# Design review: a nanobody against a Streptomyces YdeI/OmpD-associated protein

## The starting design and how it sat

The target was a YdeI/OmpD-associated family protein from Streptomyces anulatus, possibly a single domain of it, and the binder was a 125-residue nanobody. Every structure and every gain, loss or neutral effect reported here is a computational estimate, not a measurement.

Target sequence: MRPVGIAVFEARDRDREEKPVWEFDAAQLARFQAEPRAWEWFSGQAPSYRKSAIHYVISAKRDETRERRLDQLIADSLEGVRLKQFRRPGT

Starting nanobody: QVQLQESGGGLVQAGGSLRLSCAASGRRLITYSVGWFRQAPGKEREFVAAISLLRSTTKYVDSVKGRFTISRDNSKNTVYLEMNSLKPEDTAVYYCGANRDVSKDLDDPSDVEYWGQGTQVTVSS

In silico complex, binder last:
């Protein structure tokens, strides 16, 4: 039995569609994916971290600030570390 | 974590050219902003040029604009400072410095997290 949940899993997803969507825009995603080792590492992180990191980038109002935040996220991901403000103690 | 070593300094006549290298080990420089600073005898270390992590945006002190070019070669994990039209007042020990904090512009020595050991540039008249 596959719950891909095609029914169960999809129902959960629909129930959560009312929440704000934390996604990179196309240009941001393209920039991140242009560093495939960083993207692979980031994509393997816990969903809660990924959501927080995406929000950190996209919530900036100025284009320059969004670009700088994305630079930091990509650079940290290339080094295999989380953004400083979201690291666990001792990491 | 990152170790920096400058090279390429030396004695050159006014009007001449030199290319300095800042080679890194331990970490990839693409994830660091890198700056060149210089210190003449009896003076404080001052900003010369910087190149940002990833996108390689550059910044220069006014006195070197048009004469100096900073660049990065990721395959060699090295940042360069190409210095043309050198003047006696460019005489100094040149240091490369690095950090990984995008909130720092790296135009002040206090922003530097990791320093190289320096290379002497002497410009004779």
């Amino acid at each position: 039995m596959r719950p891909v949940g095609i029914a169960v899993f999809e129902a959960r997803d629909r129930d959560r569609e009312e929440k704000p969507v934390w996604e990179f825009d196309a240009a941001q995603l393209a920039r991140f994916q242009a560093e495939p080792r960083a993207w692979e590492w980031f994509s393997g992180q816990a969903p809660s971290y990924r959501k927080s990191a995406i929000h950190y980038v996209i919530s900036a109002k100025r284009d320059e600030t969004r670009e700088r935040r994305l630079d930091q996220l990509i650079a940290d991901s290339l080094e295999g570390v989380r953004l400083k403000q979201f690291r666990r103690p001792g990491t | 974590q990152v170790q920096l070593q400058e090279s390429g300094g030396g004695l050159v006549q006014a009007g001449g050219s030199l290319r300095l290298s800042c080679a890194a080990s331990g970490r990839r420089l693409i994830t660091y902003s890198v700056g060149w600073f210089r210190q003449a005898p009896g003076k404080e270390r001052e900003f010369v040029a910087a190149i940002s992590l990833l996108r390689s945006t550059t910044k220069y002190v006014d006195s070197v604009k048009g004469r100096f070019t900073i660049s990065r070669d990721n395959s060699k994990n090295t940042v360069y400072l190409e210095m043309n039209s050198l003047k006696p007042e460019d005489t100094a020990v040149y240091y490369c410095g690095a950090n990984r904090d995008v909130s720092k512009d790296l135009d002040d020595p206090s922003d530097v997290e990791y320093w190289g050991q320096g290379t002497q540039v002497t410009v004779s008249s």

Numbering runs sequentially along each chain and follows no antibody scheme.

All three binder CDRs met a helical stretch of the target from E67 to E79. In CDR1, R27 formed a salt bridge with target E79, and T31 hydrogen-bonded to that glutamate while resting against A75 and L78. In CDR2, L53 and L54 covered target D71, A75 and I74, and R55 paired with E67 and D71, close to the like charge of the target's R31. In CDR3, R100 bridged to target D76, V102 lay against R68 and Q72, and D105 paired with R68. Both R100 and V102 made backbone hydrogen bonds to Q72.

Each candidate was compared with the parent sequence, meaning the best design up to that point. Mutations are all in the binder and were carried forward only where stated.

## CDR1 and the helix end at E79

The first candidate, R28I, had much lower predicted affinity. The arginine had only grazed target L78 and E79, and the mutant could not be placed reliably on the target. Losing a positive charge near E79 may have mattered, but such faint contacts hardly explain so large a drop.

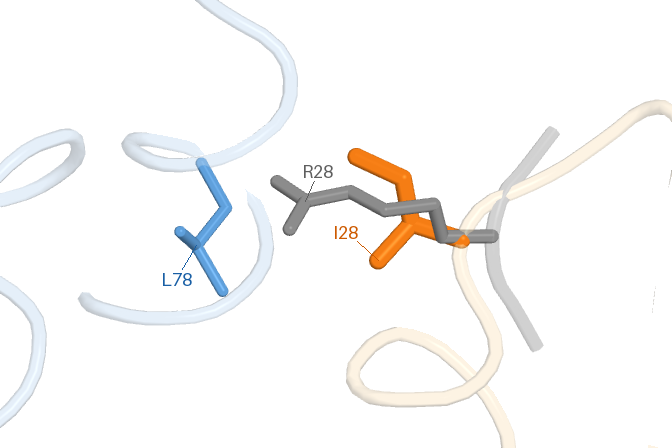
R28I beside target L78, with the old side chain gray, the new one orange and target residues blue, as in all the close-ups. Here and below, any dashes link polar atoms that lie close in one sampled model; the text goes by what most predictions agree on, which may be fewer bonds.

T31E made the nanobody far less likely to bind, by the model. Threonine had fitted against target A75 and L78 and hydrogen-bonded to E79. No dependable pose emerged with glutamate, which probably crowded the site and set one negative charge against another.

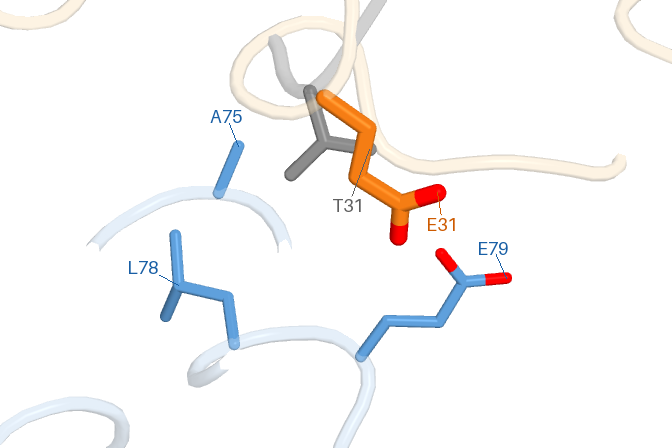
T31E with target A75, L78 and E79.

Combining R27Q, R28G, R100K and D101N lowered predicted affinity sharply. The set neutralized R27, the partner of target E79, and replaced the arginine bridging to D76 with a lysine, which offers fewer hydrogen bonds. R28 and D101 had been marginal contacts. The complex was left uncertain, and no single mutation could be blamed.

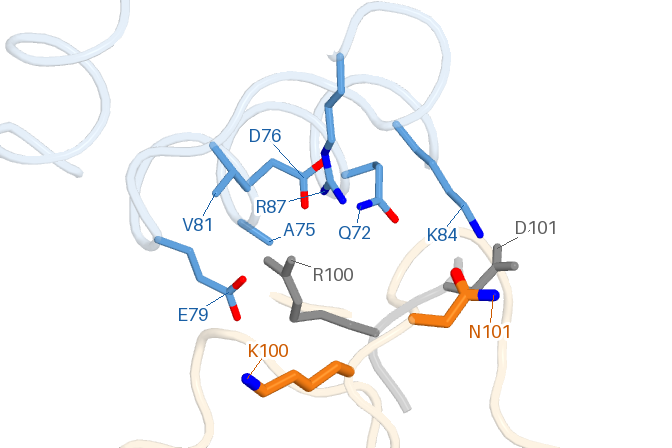
R100K and D101N among target residues including Q72, D76, E79 and K84.

With T31N, predicted affinity was again far lower. Asparagine is uncharged and could in principle have kept the hydrogen bond to target E79, yet no convincing pose formed. Its larger, polar amide may have suited the nonpolar surface of A75 and L78 poorly.

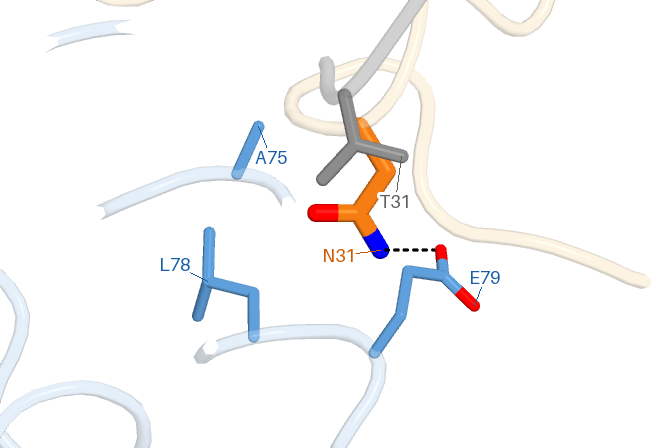
T31N with target A75, L78 and E79.

## CDR2 and CDR3 along the helix

The candidate carrying R27E, R28S, L54A and D105K was much less likely to bind, by the model. It reversed the binder's charge in the salt bridges to target E79 and R68, and trimmed the leucine covering D71 and I74. Any of these could have contributed to the loss of a defined pose.

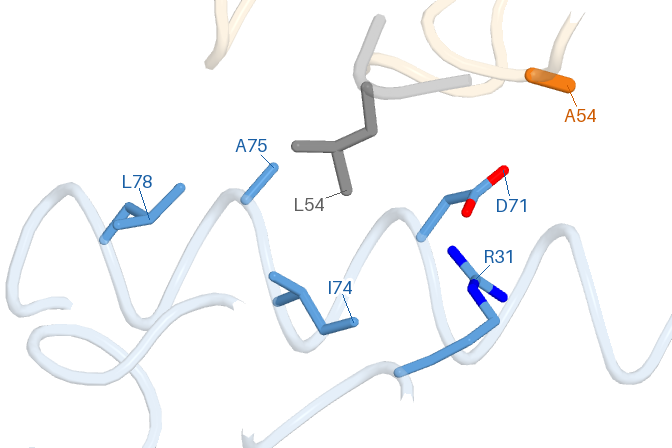
L54A laid onto the earlier design's pose, near target D71, I74, A75 and L78.

D101V, in CDR3, brought a large fall in predicted affinity. The aspartate had merely brushed target Q72 and K84, so its contacts do not explain why the mutant lacked a reliable placement. It may have helped shape the loop between R100 and V102.

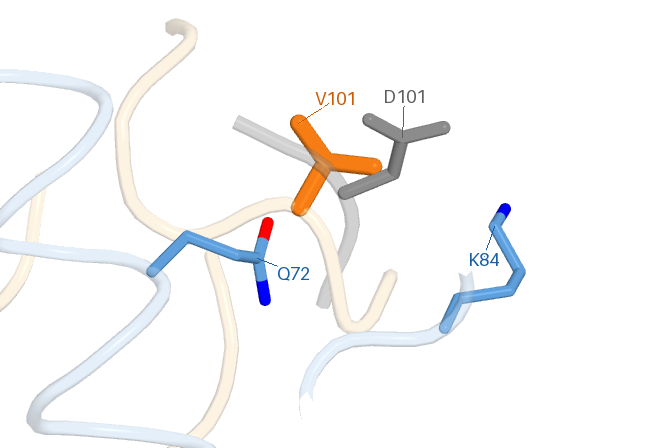
D101V laid onto the earlier design's pose, with target Q72 and K84.

Predicted affinity was also much lower for V102I. Valine had nestled against target R68 and Q72, with its backbone hydrogen-bonded to Q72. Isoleucine adds just one methylene group, but the pose became uncertain, suggesting little spare room there.

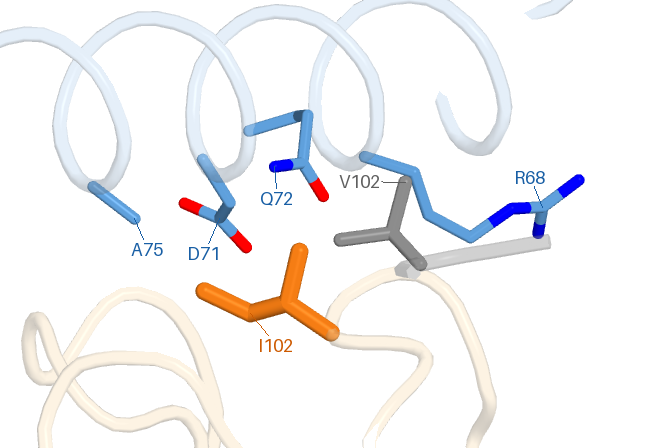
V102I with target R68, D71, Q72 and A75.

L53G left the binder far less likely to bind, by the model. The leucine had covered target D71 and A75. Glycine removes that nonpolar surface and loosens the backbone, either of which might explain why the mutant found no settled position.

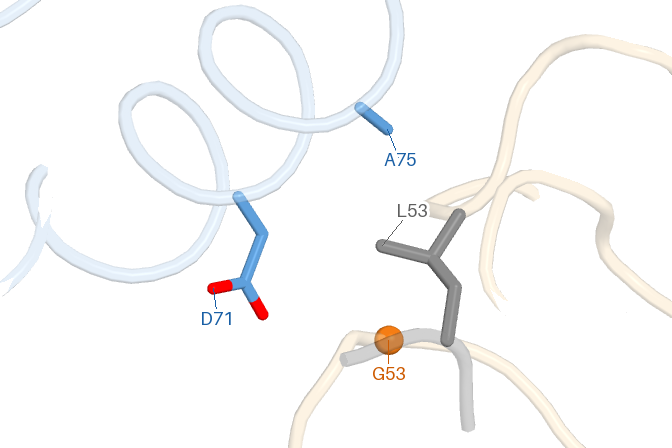
L53G with target D71 and A75.

Together, T31A, L54F, T57S and R100K gave much lower predicted affinity. They removed the threonine's hydrogen bond to target E79, put an aromatic ring where leucine had met D71 and I74, and altered the partner of D76. T57 had made no lasting contact. With no trustworthy pose, the individual effects could not be separated.

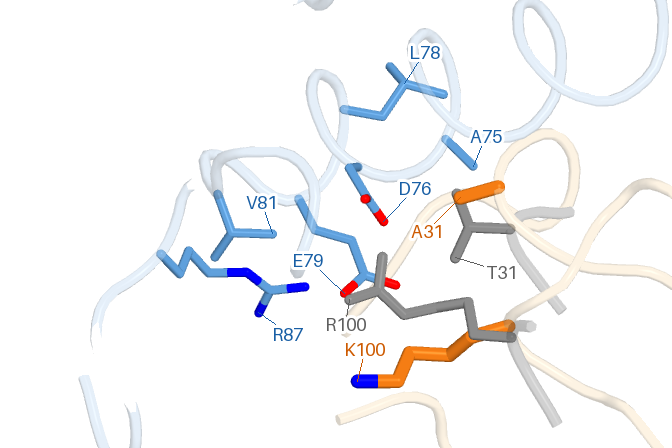
R100K and T31A near target A75, D76, L78 and E79.

## The surface around A75 and L78

R27S, R28H, T31I and V102I, applied at once, reduced predicted affinity greatly and left the complex ill-defined. The set gave up the R27 salt bridge to target E79 and added bulk opposite A75 and Q72. V102I had already been very costly alone, so little could be learned about the other three.

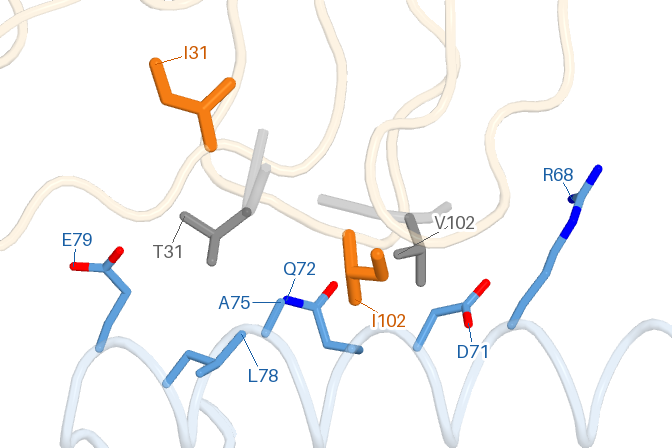
V102I and T31I laid onto the earlier design's pose, near target R68, Q72, A75 and L78.

T31S left predicted affinity about unchanged and was not kept. Serine preserved the hydrogen bond to target E79 but lost the close fit against A75 and L78. A smaller side chain was evidently tolerated where larger ones had not been.

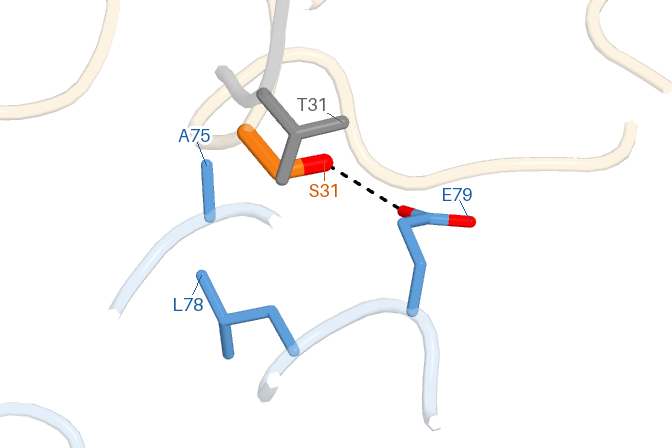
T31S with target A75, L78 and E79.

T31A on its own gave higher predicted affinity and became the parent sequence. Alanine gave up the hydrogen bond but sat against target A75, L78 and E79. Other binder residues gained contacts too: R27 with E79, R100 with A75, and V102 with D71.

A small nonpolar side chain seems to have let the loops settle closer to the helix. That reading fits the series, since serine was small but lacked the nonpolar contact, while glutamate and asparagine were larger and polar. The earlier combination containing T31A had probably suffered from its other mutations.

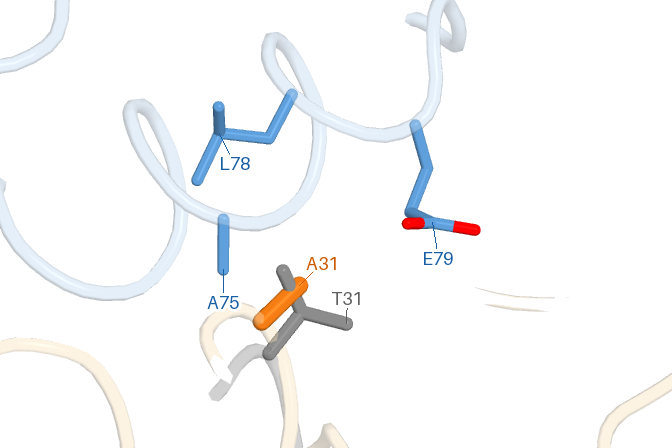
T31A with target A75, L78 and E79.

On this new parent, R28I was less likely to bind, by the model. Here the arginine had lain against target R37 despite their like charges, and isoleucine met L78 instead. Binder R55 gained contact with D71 and V102 with A75, but L53 and R100 lost A75, and V102 lost R68. The disturbance along the helix may have outweighed the new hydrophobic contact.

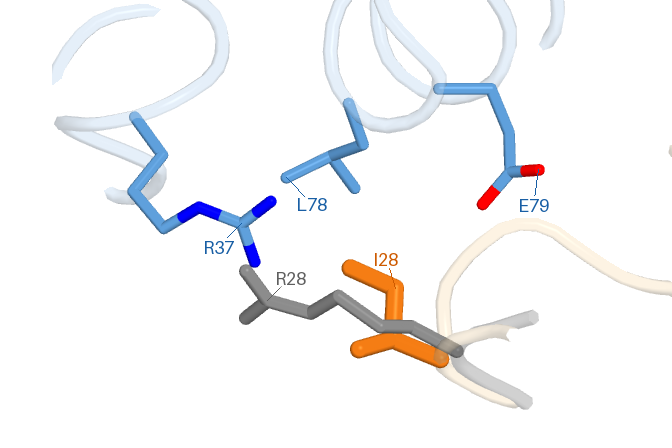
R28I with target R37, L78 and E79.

Predicted affinity dropped steeply with R27K, I30A, Y32S and R100E, and no clear pose remained. Binder R27 and Y32 had both leaned on target E79, while I30 had only skimmed E35 and L78. R100E put a negative charge beside D76 and E79, a plausible source of repulsion, though it was not tested alone.

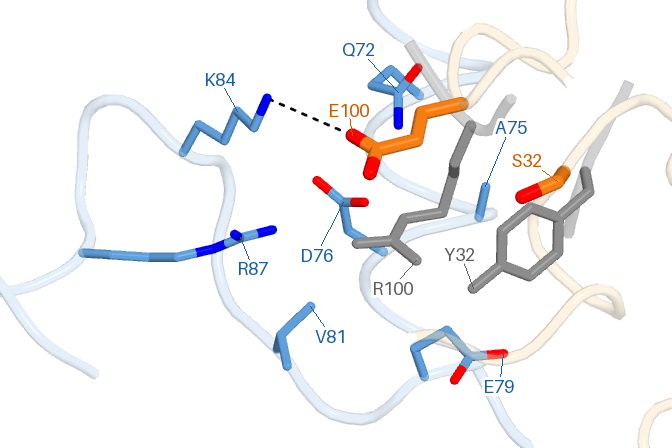
R100E and Y32S near target Q72, D76, E79 and R87.

## The patch at I74 and the flanks of the site

L54I raised predicted affinity and joined T31A in the parent sequence. Leucine had touched target D71 and I74, and isoleucine kept both while also reaching A75. Binder R55 gained contact with D71 but lost its salt bridge to E67, and R100 added a salt bridge to E79. The two side chains are the same size, so the benefit probably came from shape, with isoleucine's branch nearer the backbone fitting the helix more closely.

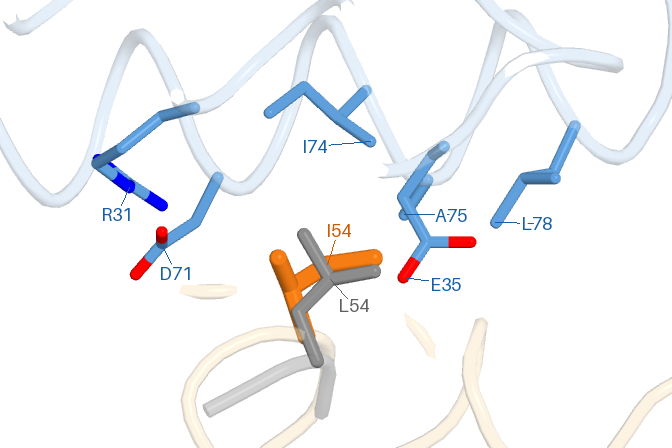
L54I near target D71, I74, A75 and L78.

The combination of R27K, L53F, I54F and R100N was far less likely to bind, by the model, and had no reliable pose. Two aromatic rings replaced the aliphatic side chains fitted to target D71, I74 and A75, and asparagine could not keep the salt bridges to D76 and E79. Crowding and lost charge were both possible causes.

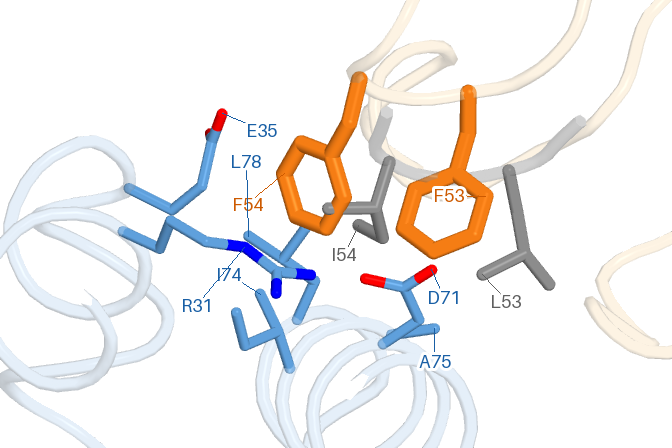
I54F and L53F near target D71, I74, A75 and L78.

R28I, tried on the parent carrying T31A and L54I, gave much lower predicted affinity. The arginine had again been resting against target R37, and the mutant could not be positioned with confidence. Removing an apparent repulsion did not help, and the contacts do not show why.

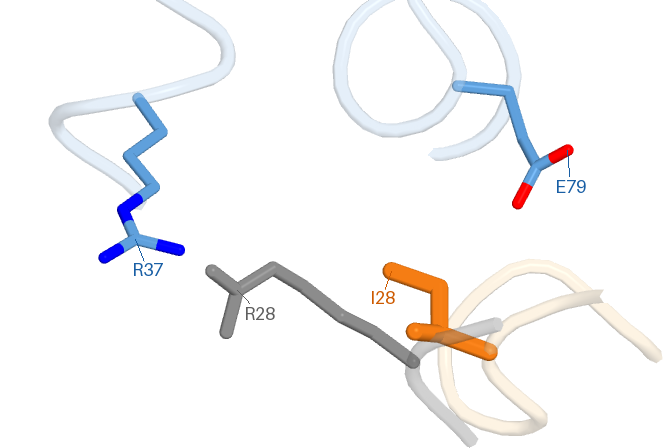
R28I with target R37 and E79.

For V102R, predicted affinity was far lower. Valine had been tucked among target R68, D71 and Q72. A long, positive side chain might have reached D71, but it also had to fit beside R68, and no stable placement appeared. As with V102I, excess size was a likely cause.

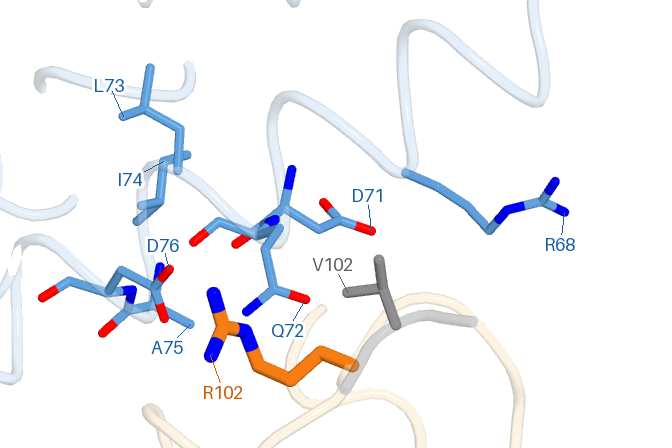
V102R laid onto the earlier design's pose, near target R68, D71, Q72 and A75.

R28I, I30R, S33N and D108E together gave higher predicted affinity, and all four were kept. Where I30 had scarcely reached target E35 and L78, R30 lay against both and formed a salt bridge with E35. I28 rested on R37 without the former like-charge pairing, and its backbone hydrogen-bonded to E79. Positions 33 and 108 made no lasting target contact before or after.

In effect, a positive charge in CDR1 had moved from beside a target arginine to beside a glutamate. That is a plausible explanation, but none of the four can take the credit individually. R28I alone had lowered predicted affinity on every parent, so it apparently depended on its companions.

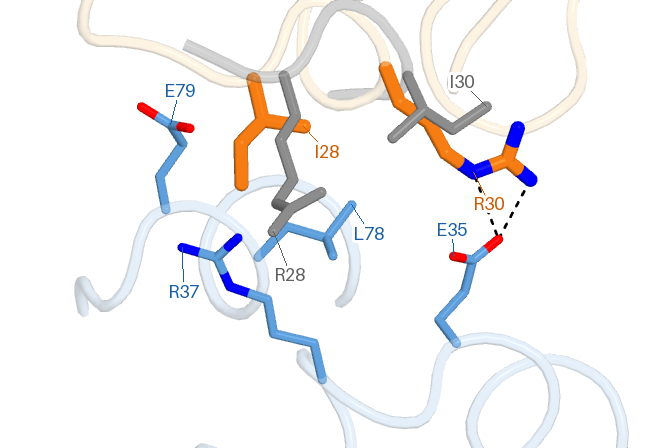
R28I and I30R with target E35, R37, L78 and E79.

## What this target wants from a binder

That candidate was the best overall, carrying R28I, I30R, T31A, S33N, L54I and D108E. Its predicted affinity was far higher than the starting design's, and its interface was modelled with confidence.

Final nanobody: QVQLQESGGGLVQAGGSLRLSCAASGRILRAYNVGWFRQAPGKEREFVAAISLIRSTTKYVDSVKGRFTISRDNSKNTVYLEMNSLKPEDTAVYYCGANRDVSKDLDEPSDVEYWGQGTQVTVSS

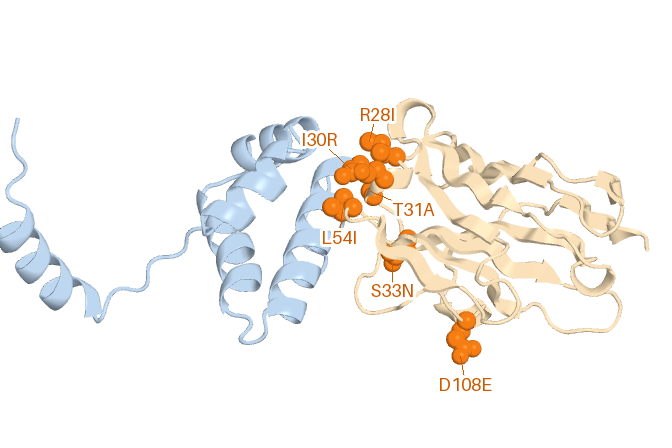
The final complex, with the target pale blue, the binder pale orange and side chains that differ from the start as orange spheres.

The predictions favor a close, nonpolar fit over target I74, A75 and L78. In the binder, that means alanine at 31, leucine at 53 and isoleucine at 54, with a compact valine at 102 against target R68, D71 and Q72.

Around that center, the favored design meets the target's acidic residues with arginines: binder R27 with E79, R30 with E35, R55 with D71 and R100 with D76. Target E79 also takes hydrogen bonds from Y32 and the backbone of I28, while Q72 anchors the CDR3 backbone. These arginines were not tested singly, so their individual worth is less certain.

The predictions argue against larger polar or acidic side chains at binder position 31, anything bigger than valine at 102, glycine at 53 and valine at 101. Aromatics at 53 and 54 and replacements for R27 or R100 fared badly too, though only in combinations. Isoleucine at 28 is favored only alongside the mutations that accompanied it in the final design.